The target is a WG repeat-containing protein from Bacteroidota.

Target sequence: MTKSFIFIFILIVSLSAKSQNDTIAKFYYSIPILQAKEYKKGVYRTFEEFKNNSPSITSDFKITYEKIRIKNESGKYKKIKGKYFGACTGKKVYIKSCYYGRVTPLLTIGPYCYLICDEYDPQGGVYRSKKNFLFRSRKVLDIKTGKQIYIDSCKDASEIIGIYSKEIQIKLHKYYNYSSETGYVQLDDNVIIFFEELNNLLINANE

Starting nanobody, numbered sequentially along the chain: QVQLQESGGGLVQAGGSLRLSCAASGNTSIIAYIGWYRQAPGKEREFVAAINRGGRTKYADSVKGRFTISRDNAKNTVYLQMNSLKPEDTAVYYCASNPGDYWGQGTQVTVSS

Here is the predicted structure of the unmutated complex.
Amino acid sequence: MTKSFIFIFILIVSLSAKSQNDTIAKFYYSIPILQAKEYKKGVYRTFEEFKNNSPSITSDFKITYEKIRIKNESGKYKKIKGKYFGACTGKKVYIKSCYYGRVTPLLTIGPYCYLICDEYDPQGGVYRSKKNFLFRSRKVLDIKTGKQIYIDSCKDASEIIGIYSKEIQIKLHKYYNYSSETGYVQLDDNVIIFFEELNNLLINANE
Amino acid sequence: QVQLQESGGGLVQAGGSLRLSCAASGNTSIIAYIGWYRQAPGKEREFVAAINRGGRTKYADSVKGRFTISRDNAKNTVYLQMNSLKPEDTAVYYCASNPGDYWGQGTQVTVSS
């Protein structure tokens, strides 16, 4: 290749990177839940209702034992029927994320919403106890796709952030620590900080 | 939809060893963890061991130090290495995955005295 081709190629890559950042920021800026100053109280039937901060069920409800219950005409709270995505109680947003239709709070809301699912031995049924506890699973909801991805596996987490710079990818990987005692890679409990920082970067890309 | 297939069961003398395998197929990206359970005739199904996607393990007290659970993420396969087997370990062994409560058909382990 001539020196002129190399120079033009380098310049195109630089402009493409800046234009990509502007496009990413404009995309996330267009998502109503990411621009909301207050989350509307109610139950989301769909992922789109969550994205639009527009729960379709605004009647009285509560969350007990991690399940959504809606007040019926007789004043009793009954388990929600049909498909649902989650709910907002006014201060916290919950999404369906665990087995048996359980909802869990989003610990951060952004391009990647961080959440934790406690996993229990199914032999204990729906009741939870210290005896039946198995694992704490860590997940992110990708707001682009509505997919929930386990991040306890470094490979799975790396795939969702693979479109970002190597610096960002290296920063994520520092939360995955090899343990010679167990022979496995252990996820740092503070990985939420990485997603909080990434979310801020993505929303404020031109700042 | 996840499918699980156990293998590696059989007859072994007390003090011997067996290695069980649980091969997962289908939509394996949704699996949070895979566990081993066992059920002896006339008894309730009981937890044996589990391993999550990050490699953290949990064991029932009755098998700690004798059984080792491991996984090969590339093969979507979980292993249960059973050492120092006792007649009390005789059971049908099942693997299960969660969420979704998917179960294999089971593999018989018989430990003779």

All structures and binding effects described here are computed predictions, not measurements.

The first step is Ala50Phe, in the nanobody's CDR2, where the small alanine rests against the target's Phe135. Predicted binding is sharply reduced. The variant has no reliable binding pose, probably because the space beside Phe135 fits a methyl group but not a second ring. The starting sequence remains the working design.

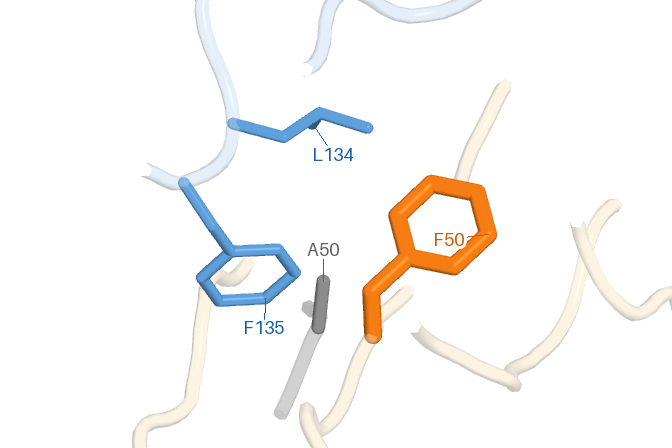
Ala50Phe beside target Leu134 and Phe135, with the old side chain gray, the new one orange and target residues blue. The close-ups each come from a single predicted structure, whose polar contacts are dashed; the text follows the consensus of the predictions, so the two can differ.

Next comes Lys58Phe, at a CDR2 lysine that lies against the target's Leu134 and Phe135. The calculation strongly disfavors it and finds no dependable pose. Lysine's flexible hydrocarbon stem may follow this greasy surface in a way a rigid ring cannot, so the lysine stays.

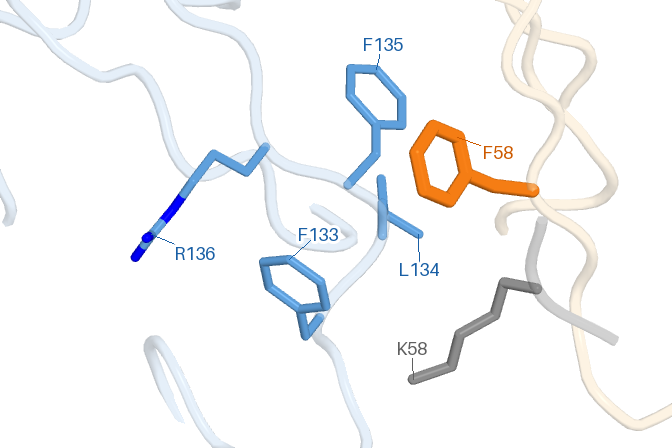
Lys58Phe with target Phe133, Leu134, Phe135 and Arg136.

Tyr33Phe/Ala50Ser/Arg56Lys/Asp101Tyr reaches into all three CDRs. Tyr33 packs against the target's Glu119, Leu134 and Phe135 and hydrogen-bonds to its Tyr120 backbone, while Ala50 meets Phe135. Arg56 contacts Phe135, hydrogen-bonds to Gln186 and sits near the like-charged Arg138, and Asp101 grazes Tyr100 and Pro122. This variant is expected to be a much weaker binder and is dropped. Its placement is uncertain, and no single swap can be blamed, though serine puts a polar group at the apparently snug position 50.

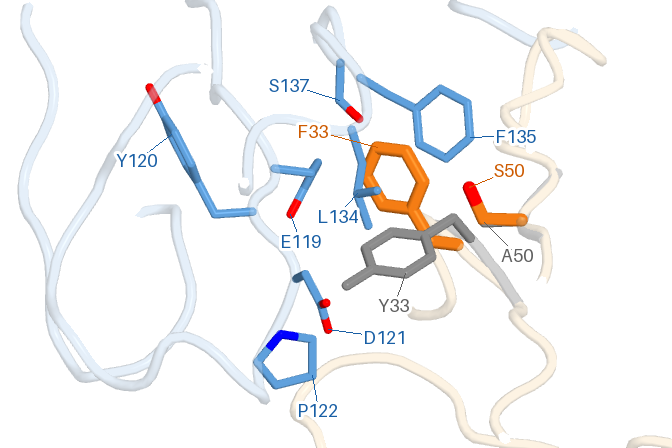
Tyr33Phe and Ala50Ser, laid onto the earlier pose, with target Glu119, Tyr120, Leu134 and Phe135.

In Ala32Ile/Tyr33Phe/Ile51Val/Gly55Pro, Tyr33 changes along with its CDR1 neighbor Ala32, which rests on the target's Tyr150. In CDR2, Ile51 only brushes target Phe135, and Gly55 brushes Tyr184. Predicted affinity is far lower, and the swaps are discarded. No trustworthy pose emerges. Isoleucine may crowd Tyr150, or proline may force a backbone shape that does not suit the CDR2 turn.

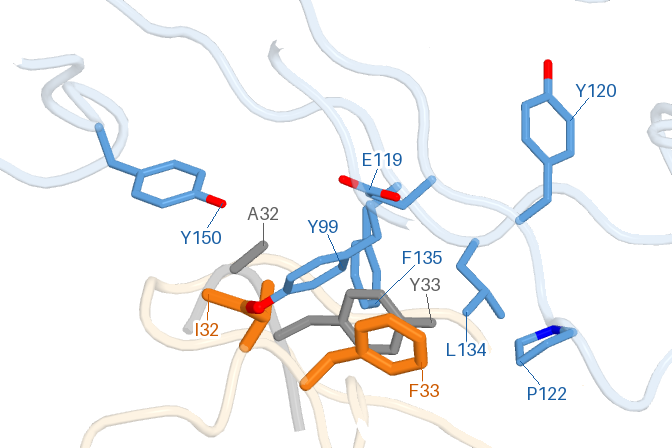
Ala32Ile and Tyr33Phe with target Glu119, Leu134, Phe135 and Tyr150.

Asn52Phe/Gly54Ser/Gly55Leu stays within CDR2. Asn52 lies on the target's Phe135, Gly54 skims Asp152, Tyr184 and Val185, and Gly55 skims Tyr184. The modelled interaction gets much weaker, so the working design stands. The variant cannot be placed with confidence. All three swaps add bulk to one short turn, and the ring at 52 is a plausible source of crowding.

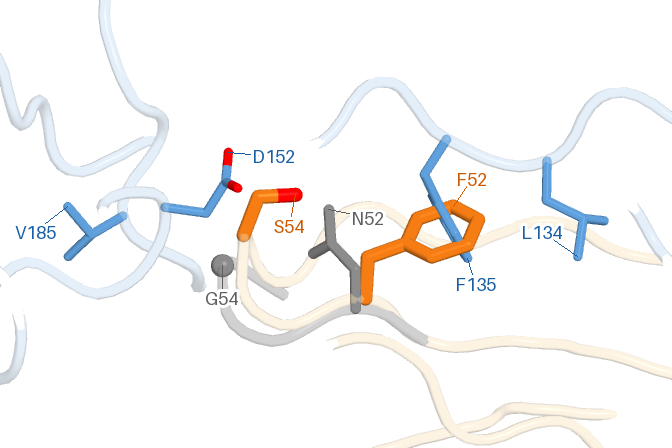
Asn52Phe and Gly54Ser, laid onto the earlier pose, with target Phe135, Asp152 and Val185.

Ile30Asn replaces a CDR1 residue in only glancing contact with the target's Tyr150. Predicted binding is essentially unchanged, and the swap is not kept. Asparagine touches Tyr150 just as lightly, suggesting a rim position with little preference for greasy or polar groups. Elsewhere, binder Tyr37 reaches target Pro122, and Asn98 and the Pro99 backbone hydrogen-bond to target Tyr99 and Tyr100 respectively, without evident benefit.

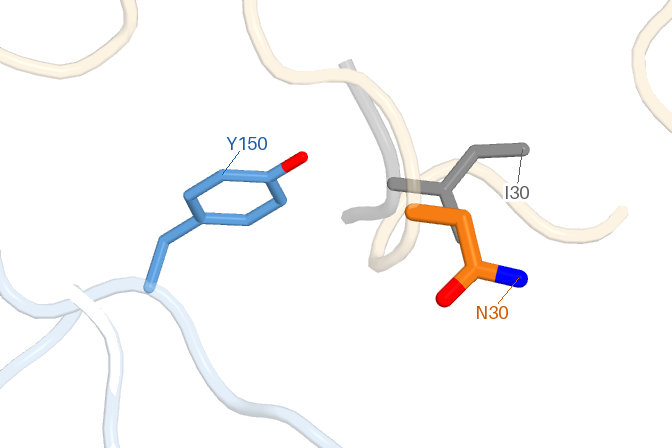
Ile30Asn beside target Tyr150.

The next step is Tyr33Phe/Gly54Ala/Asn98Ser. Tyr33 has its contacts with the target's Glu119, Leu134 and Phe135 and its bond to the Tyr120 backbone. Gly54 hardly reaches Asp152, Tyr184 and Val185, and Asn98 in CDR3 sits against Pro122. Predicted affinity is higher, and this becomes the working design. Phe33 keeps the packing without the hydrogen bond, so the ring seems to matter more than the hydroxyl. Ala54 now rests on target Asp152, Ser98 lightly touches Tyr99 and Glu119, and binder Asp101 gains a hydrogen bond to Tyr99. The new methyl at 54 may fill a small gap, but the credit belongs to the trio. Phe33 is evidently tolerated, which points to its companions in the two earlier combinations.

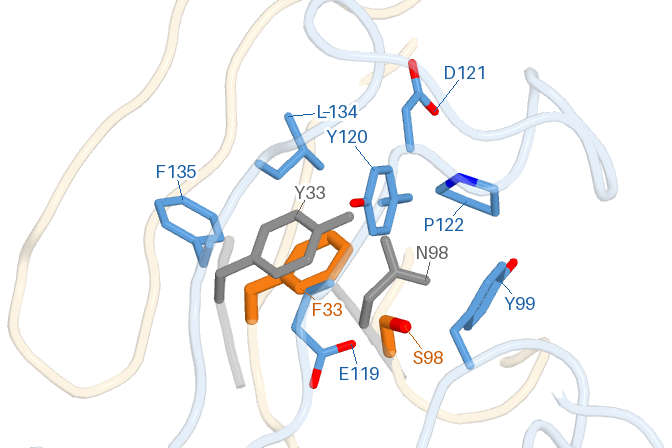
Tyr33Phe and Asn98Ser with target Tyr99, Glu119, Pro122, Leu134 and Phe135.

Ser29His/Ile51Tyr/Arg56Asp/Gly100Glu alters one well-engaged residue, Arg56, which now lies against the target's Phe135 and Tyr184. Ser29, Ile51 and Gly100 only graze target Tyr150, Phe135 and Tyr99, respectively. The set is heavily disfavored by the calculation and is left behind. His29 and Tyr51 remain marginal, Asp56 keeps Phe135 but not Tyr184, Glu100 finds no steady partner, and Asp101 loses its bond to target Tyr99. These changes hardly explain so large a drop. Position 51 usually faces into a nanobody's core, so tyrosine there may distort CDR2.

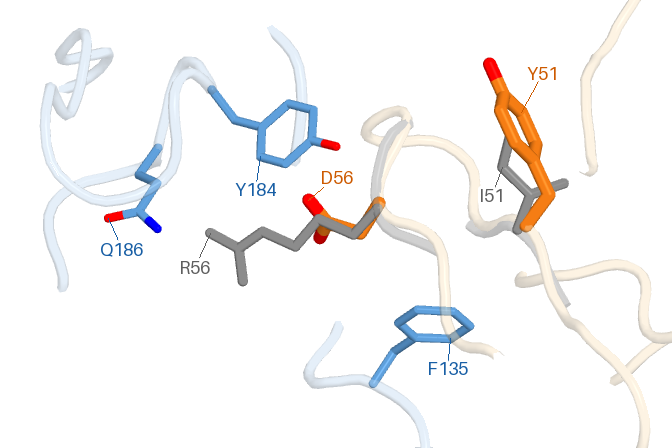
Arg56Asp and Ile51Tyr with target Phe135, Tyr184 and Gln186.

Ala50Glu/Ile51Asp/Arg53Ile/Ser98Thr changes Ala50, which sits on the target's Phe135, and Arg53, which lies along Tyr150 and forms a salt bridge with Asp156. Ile51 just touches Phe135, as Ser98 does Tyr99 and Glu119. Predicted binding falls steeply, and nothing is carried forward. There is no credible pose to inspect, but burying acids at 50 and 51 and giving up the salt bridge could each be costly.

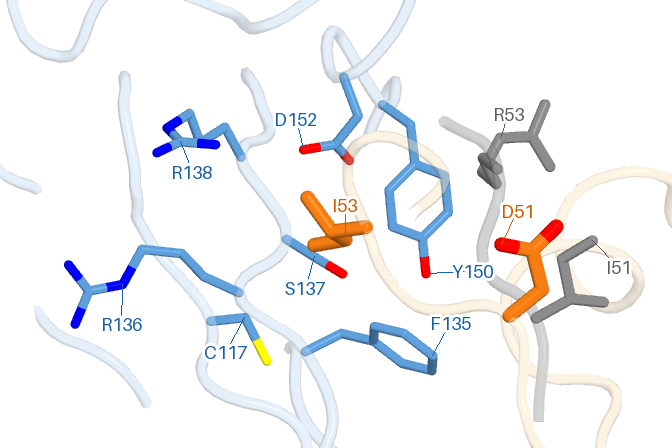
Arg53Ile and Ile51Asp, laid onto the earlier pose, with target Phe135, Tyr150 and Asp152.

Phe33Leu/Ala50Tyr/Arg53Thr/Arg56His replaces three residues that surround the target's Phe135, along with Arg53, the partner of Tyr150 and Asp156. Phe33 also contacts target Glu119 and Leu134, and Arg56 contacts Tyr184. The result is expected to bind far more weakly and is set aside. Its pose is unresolved. Tyr50 likely repeats the crowding inferred for Phe50, although losing the ring at 33 or the charge at 53 may contribute.

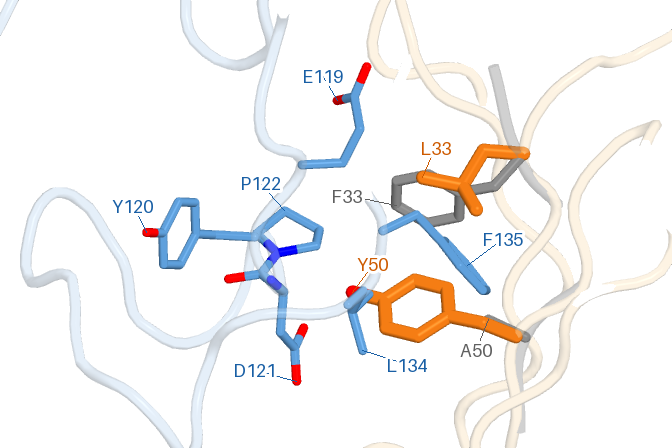
Phe33Leu and Ala50Tyr, laid onto the earlier pose, with target Glu119, Pro122, Leu134 and Phe135.

Lys58Tyr revisits the lysine lying across the target's Leu134 and Phe135. Predicted affinity drops a long way, and the lysine is retained. As with phenylalanine, no convincing pose is found. Two single swaps now suggest that this spot wants a slender chain, a positive tip or both, and that adding a hydroxyl does not rescue a ring.

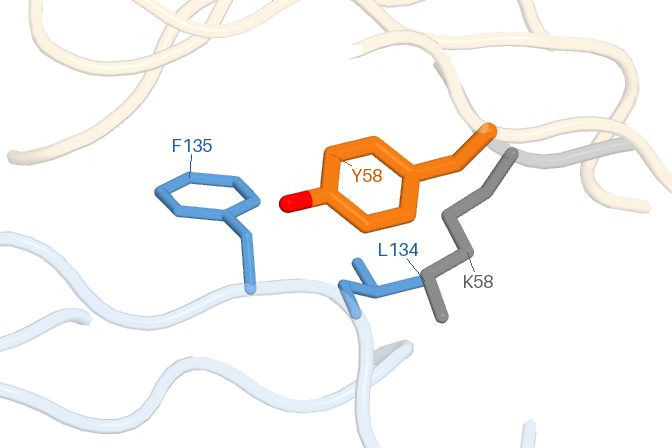
Lys58Tyr beside target Leu134 and Phe135.

Pro99Gly removes the CDR3 proline that presses against the target's Tyr99. The modelled interaction gets stronger, and the swap joins the working design. Gly99 makes only light contact with target Tyr99, Tyr100 and Pro122, while binder Ser98 takes over from Asp101 in hydrogen-bonding to Tyr99. Glycine's backbone freedom probably lets this short loop settle better, outweighing the lost packing.

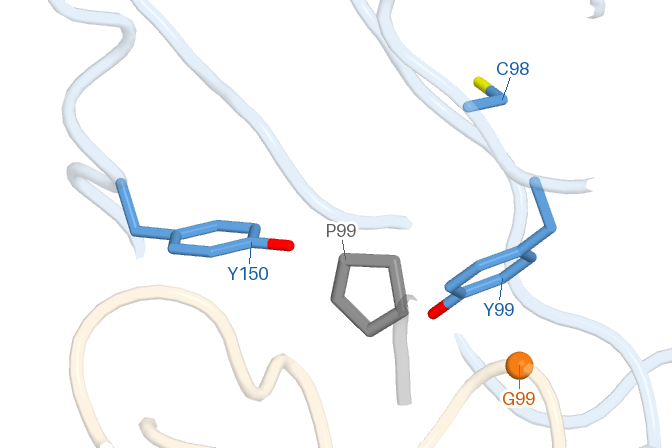
Pro99Gly with target Cys98, Tyr99 and Tyr150.

Ser29Thr/Ile31Val/Asn52Tyr combines two conservative CDR1 swaps, at residues that skim the target's Tyr150, with a larger change at Asn52, which rests on Phe135. The calculation disfavors it by a wide margin, and the working design is unaltered. Thr29 still skims Tyr150, and Val31 brushes target Tyr99. Tyr52 keeps Phe135 and adds packing and hydrogen bonds with Ser137 and Asp152. However, binder Arg53 stops packing against Asp156, and Ser98 loses its bond to Tyr99. The ring may win local contacts at the expense of the overall fit.

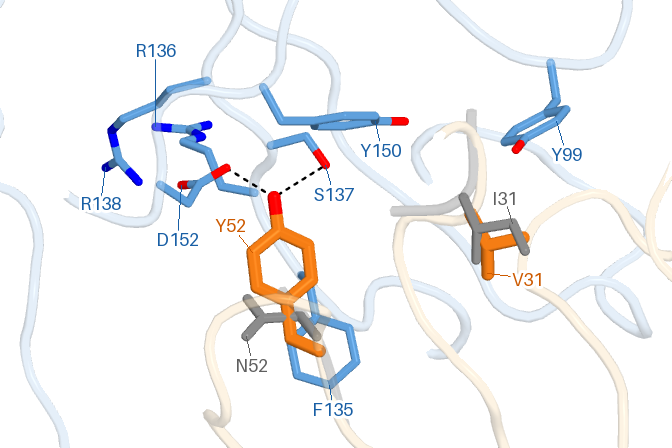
Asn52Tyr and Ile31Val with target Tyr99, Phe135, Ser137, Tyr150 and Asp152.

In Ile30Leu/Ala32Met/Arg53Ser/Thr57Tyr, three residues near the target's Tyr150 change. Ile30 grazes it, Ala32 sits against it and Glu119, and Arg53 lies on it while pairing with Asp156. The fourth, Thr57, hydrogen-bonds to target Tyr184. Predicted binding is greatly reduced, so the set is rejected. No firm pose results. Added bulk at 32 and loss of the salt bridge are both suspects, as each has accompanied a large drop before.

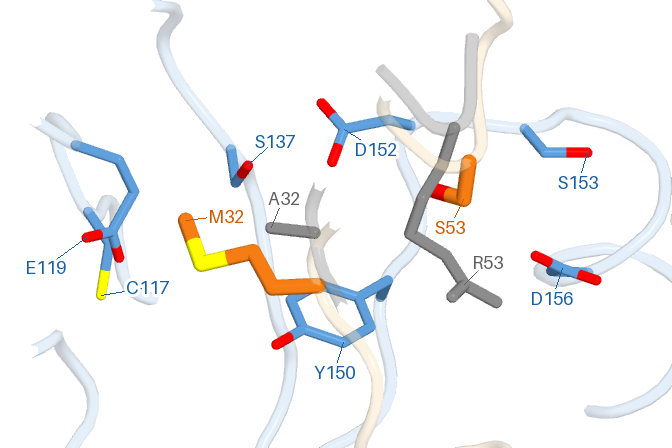
Ala32Met and Arg53Ser with target Glu119, Tyr150 and Asp156.

Ile31Phe/Ala32Gly/Ser98Gly follows. Ile31 lightly touches the target's Tyr150, Ala32 packs against Glu119 and Tyr150, and Ser98 rests on and hydrogen-bonds to Tyr99. Predicted affinity stays about level, and the swaps are not adopted. Phe31 remains peripheral, Gly32 hydrogen-bonds to Tyr150 through its backbone, Gly98 only brushes Tyr99, and binder Phe33 loses its packing against target Pro122. The new bond may offset the losses, and position 32 appears to accept shrinking more readily than growth.

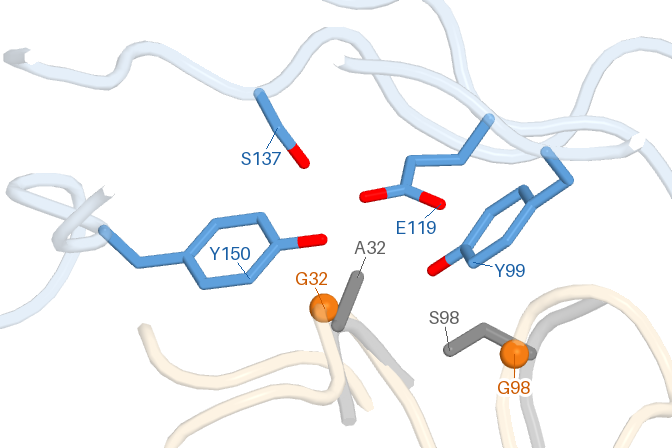
Ala32Gly and Ser98Gly with target Tyr99, Glu119 and Tyr150.

Asn52Val/Ala54Asn/Gly55Met/Ser98Lys acts on CDR2 and CDR3. Asn52 meets the target's Phe135, Ala54 meets Asp152, Gly55 skims Tyr184, and Ser98 bonds to Tyr99. The modelled interaction weakens drastically, and the variant is abandoned. With no reliable pose the cause stays open, but branching at 52 or longer side chains at 54 and 98 could disturb closely fitted spots.

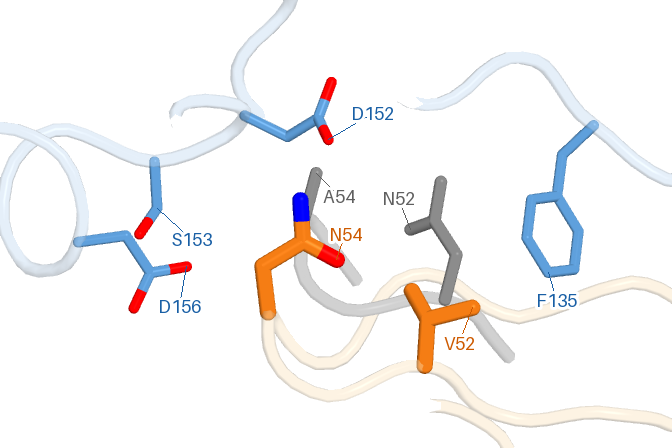
Ala54Asn and Asn52Val with target Phe135, Asp152, Ser153 and Asp156.

Ile30Asn/Gly55Met/Arg56Asp/Asp101Glu changes mostly rim residues. Ile30 grazes the target's Tyr150, Gly55 grazes Tyr184, Arg56 lies on Phe135, and Asp101 has no steady partner. This variant is expected to be a stronger binder and becomes the working design. Asp56 packs against Phe135 and Tyr184, Met55 brushes Gly183 and Tyr184, Asn30 brushes Tyr99, Gln148 and Tyr150, and Glu101 stays unengaged. Binder Ala54 gains a backbone-to-backbone hydrogen bond with target Val185, though Arg53 packs less against Asp156. A better-seated CDR2 turn may explain the gain, perhaps helped by removing a positive charge near target Arg138. No swap is isolated here, and Met55 and Asp56 each appeared earlier in a strongly disfavored set, so their company matters.

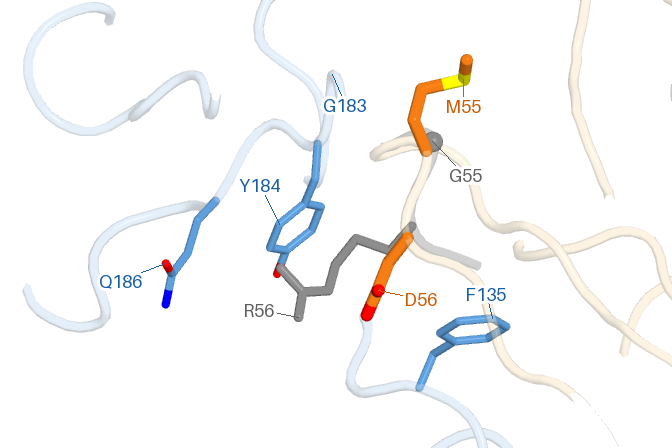
Arg56Asp and Gly55Met with target Phe135, Gly183, Tyr184 and Gln186.

The best design overall carries Ile30Asn/Tyr33Phe/Gly54Ala/Gly55Met/Arg56Asp/Asn98Ser/Pro99Gly/Asp101Glu. Its interface is modelled with confidence, and its predicted affinity is far higher than that of the starting nanobody.

Final sequence: QVQLQESGGGLVQAGGSLRLSCAASGNTSNIAFIGWYRQAPGKEREFVAAINRAMDTKYADSVKGRFTISRDNAKNTVYLQMNSLKPEDTAVYYCASSGGEYWGQGTQVTVSS

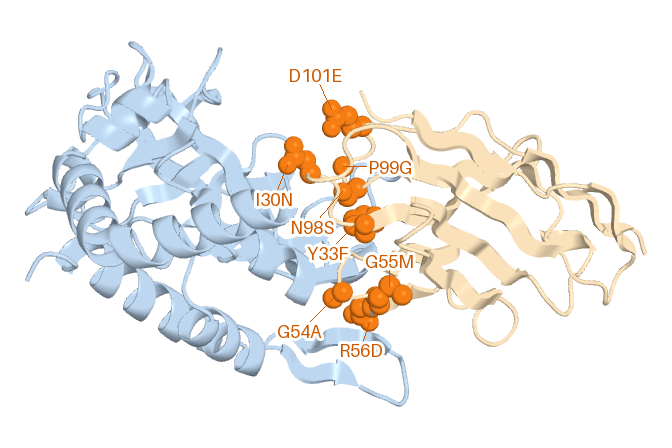
The final complex, with the target pale blue, the binder pale orange and the side chains that differ from the start as orange spheres.

The predictions favor a binder that fits closely around the target's Leu134 and Phe135, using an aromatic ring at 33, a small alanine at 50, a compact asparagine at 52, lysine at 58 and the framework's Phe47. At target Tyr150, they favor a small residue at 32 and an arginine at 53 that also reaches Asp156. Alanine at 54 fits against target Asp152 and Val185, and aspartate at 56 can lie on Phe135 and Tyr184. In CDR3, a small residue at 98 and a flexible glycine at 99 suit target Tyr99 and Tyr100. The framework residues Tyr37, Arg45 and Trp103, never varied here, meet the target's loop from Asp121 to Gln123, while rim positions such as 30 look permissive.

The clearest thing to avoid is an aromatic ring at 50 or 58. Enlarging 32 or replacing Ile51, Asn52 or Arg53 also goes with much weaker predicted binding, though only in combinations. In these models, preserving a close fit and freeing the CDR3 backbone serve better than adding bulk around Phe135.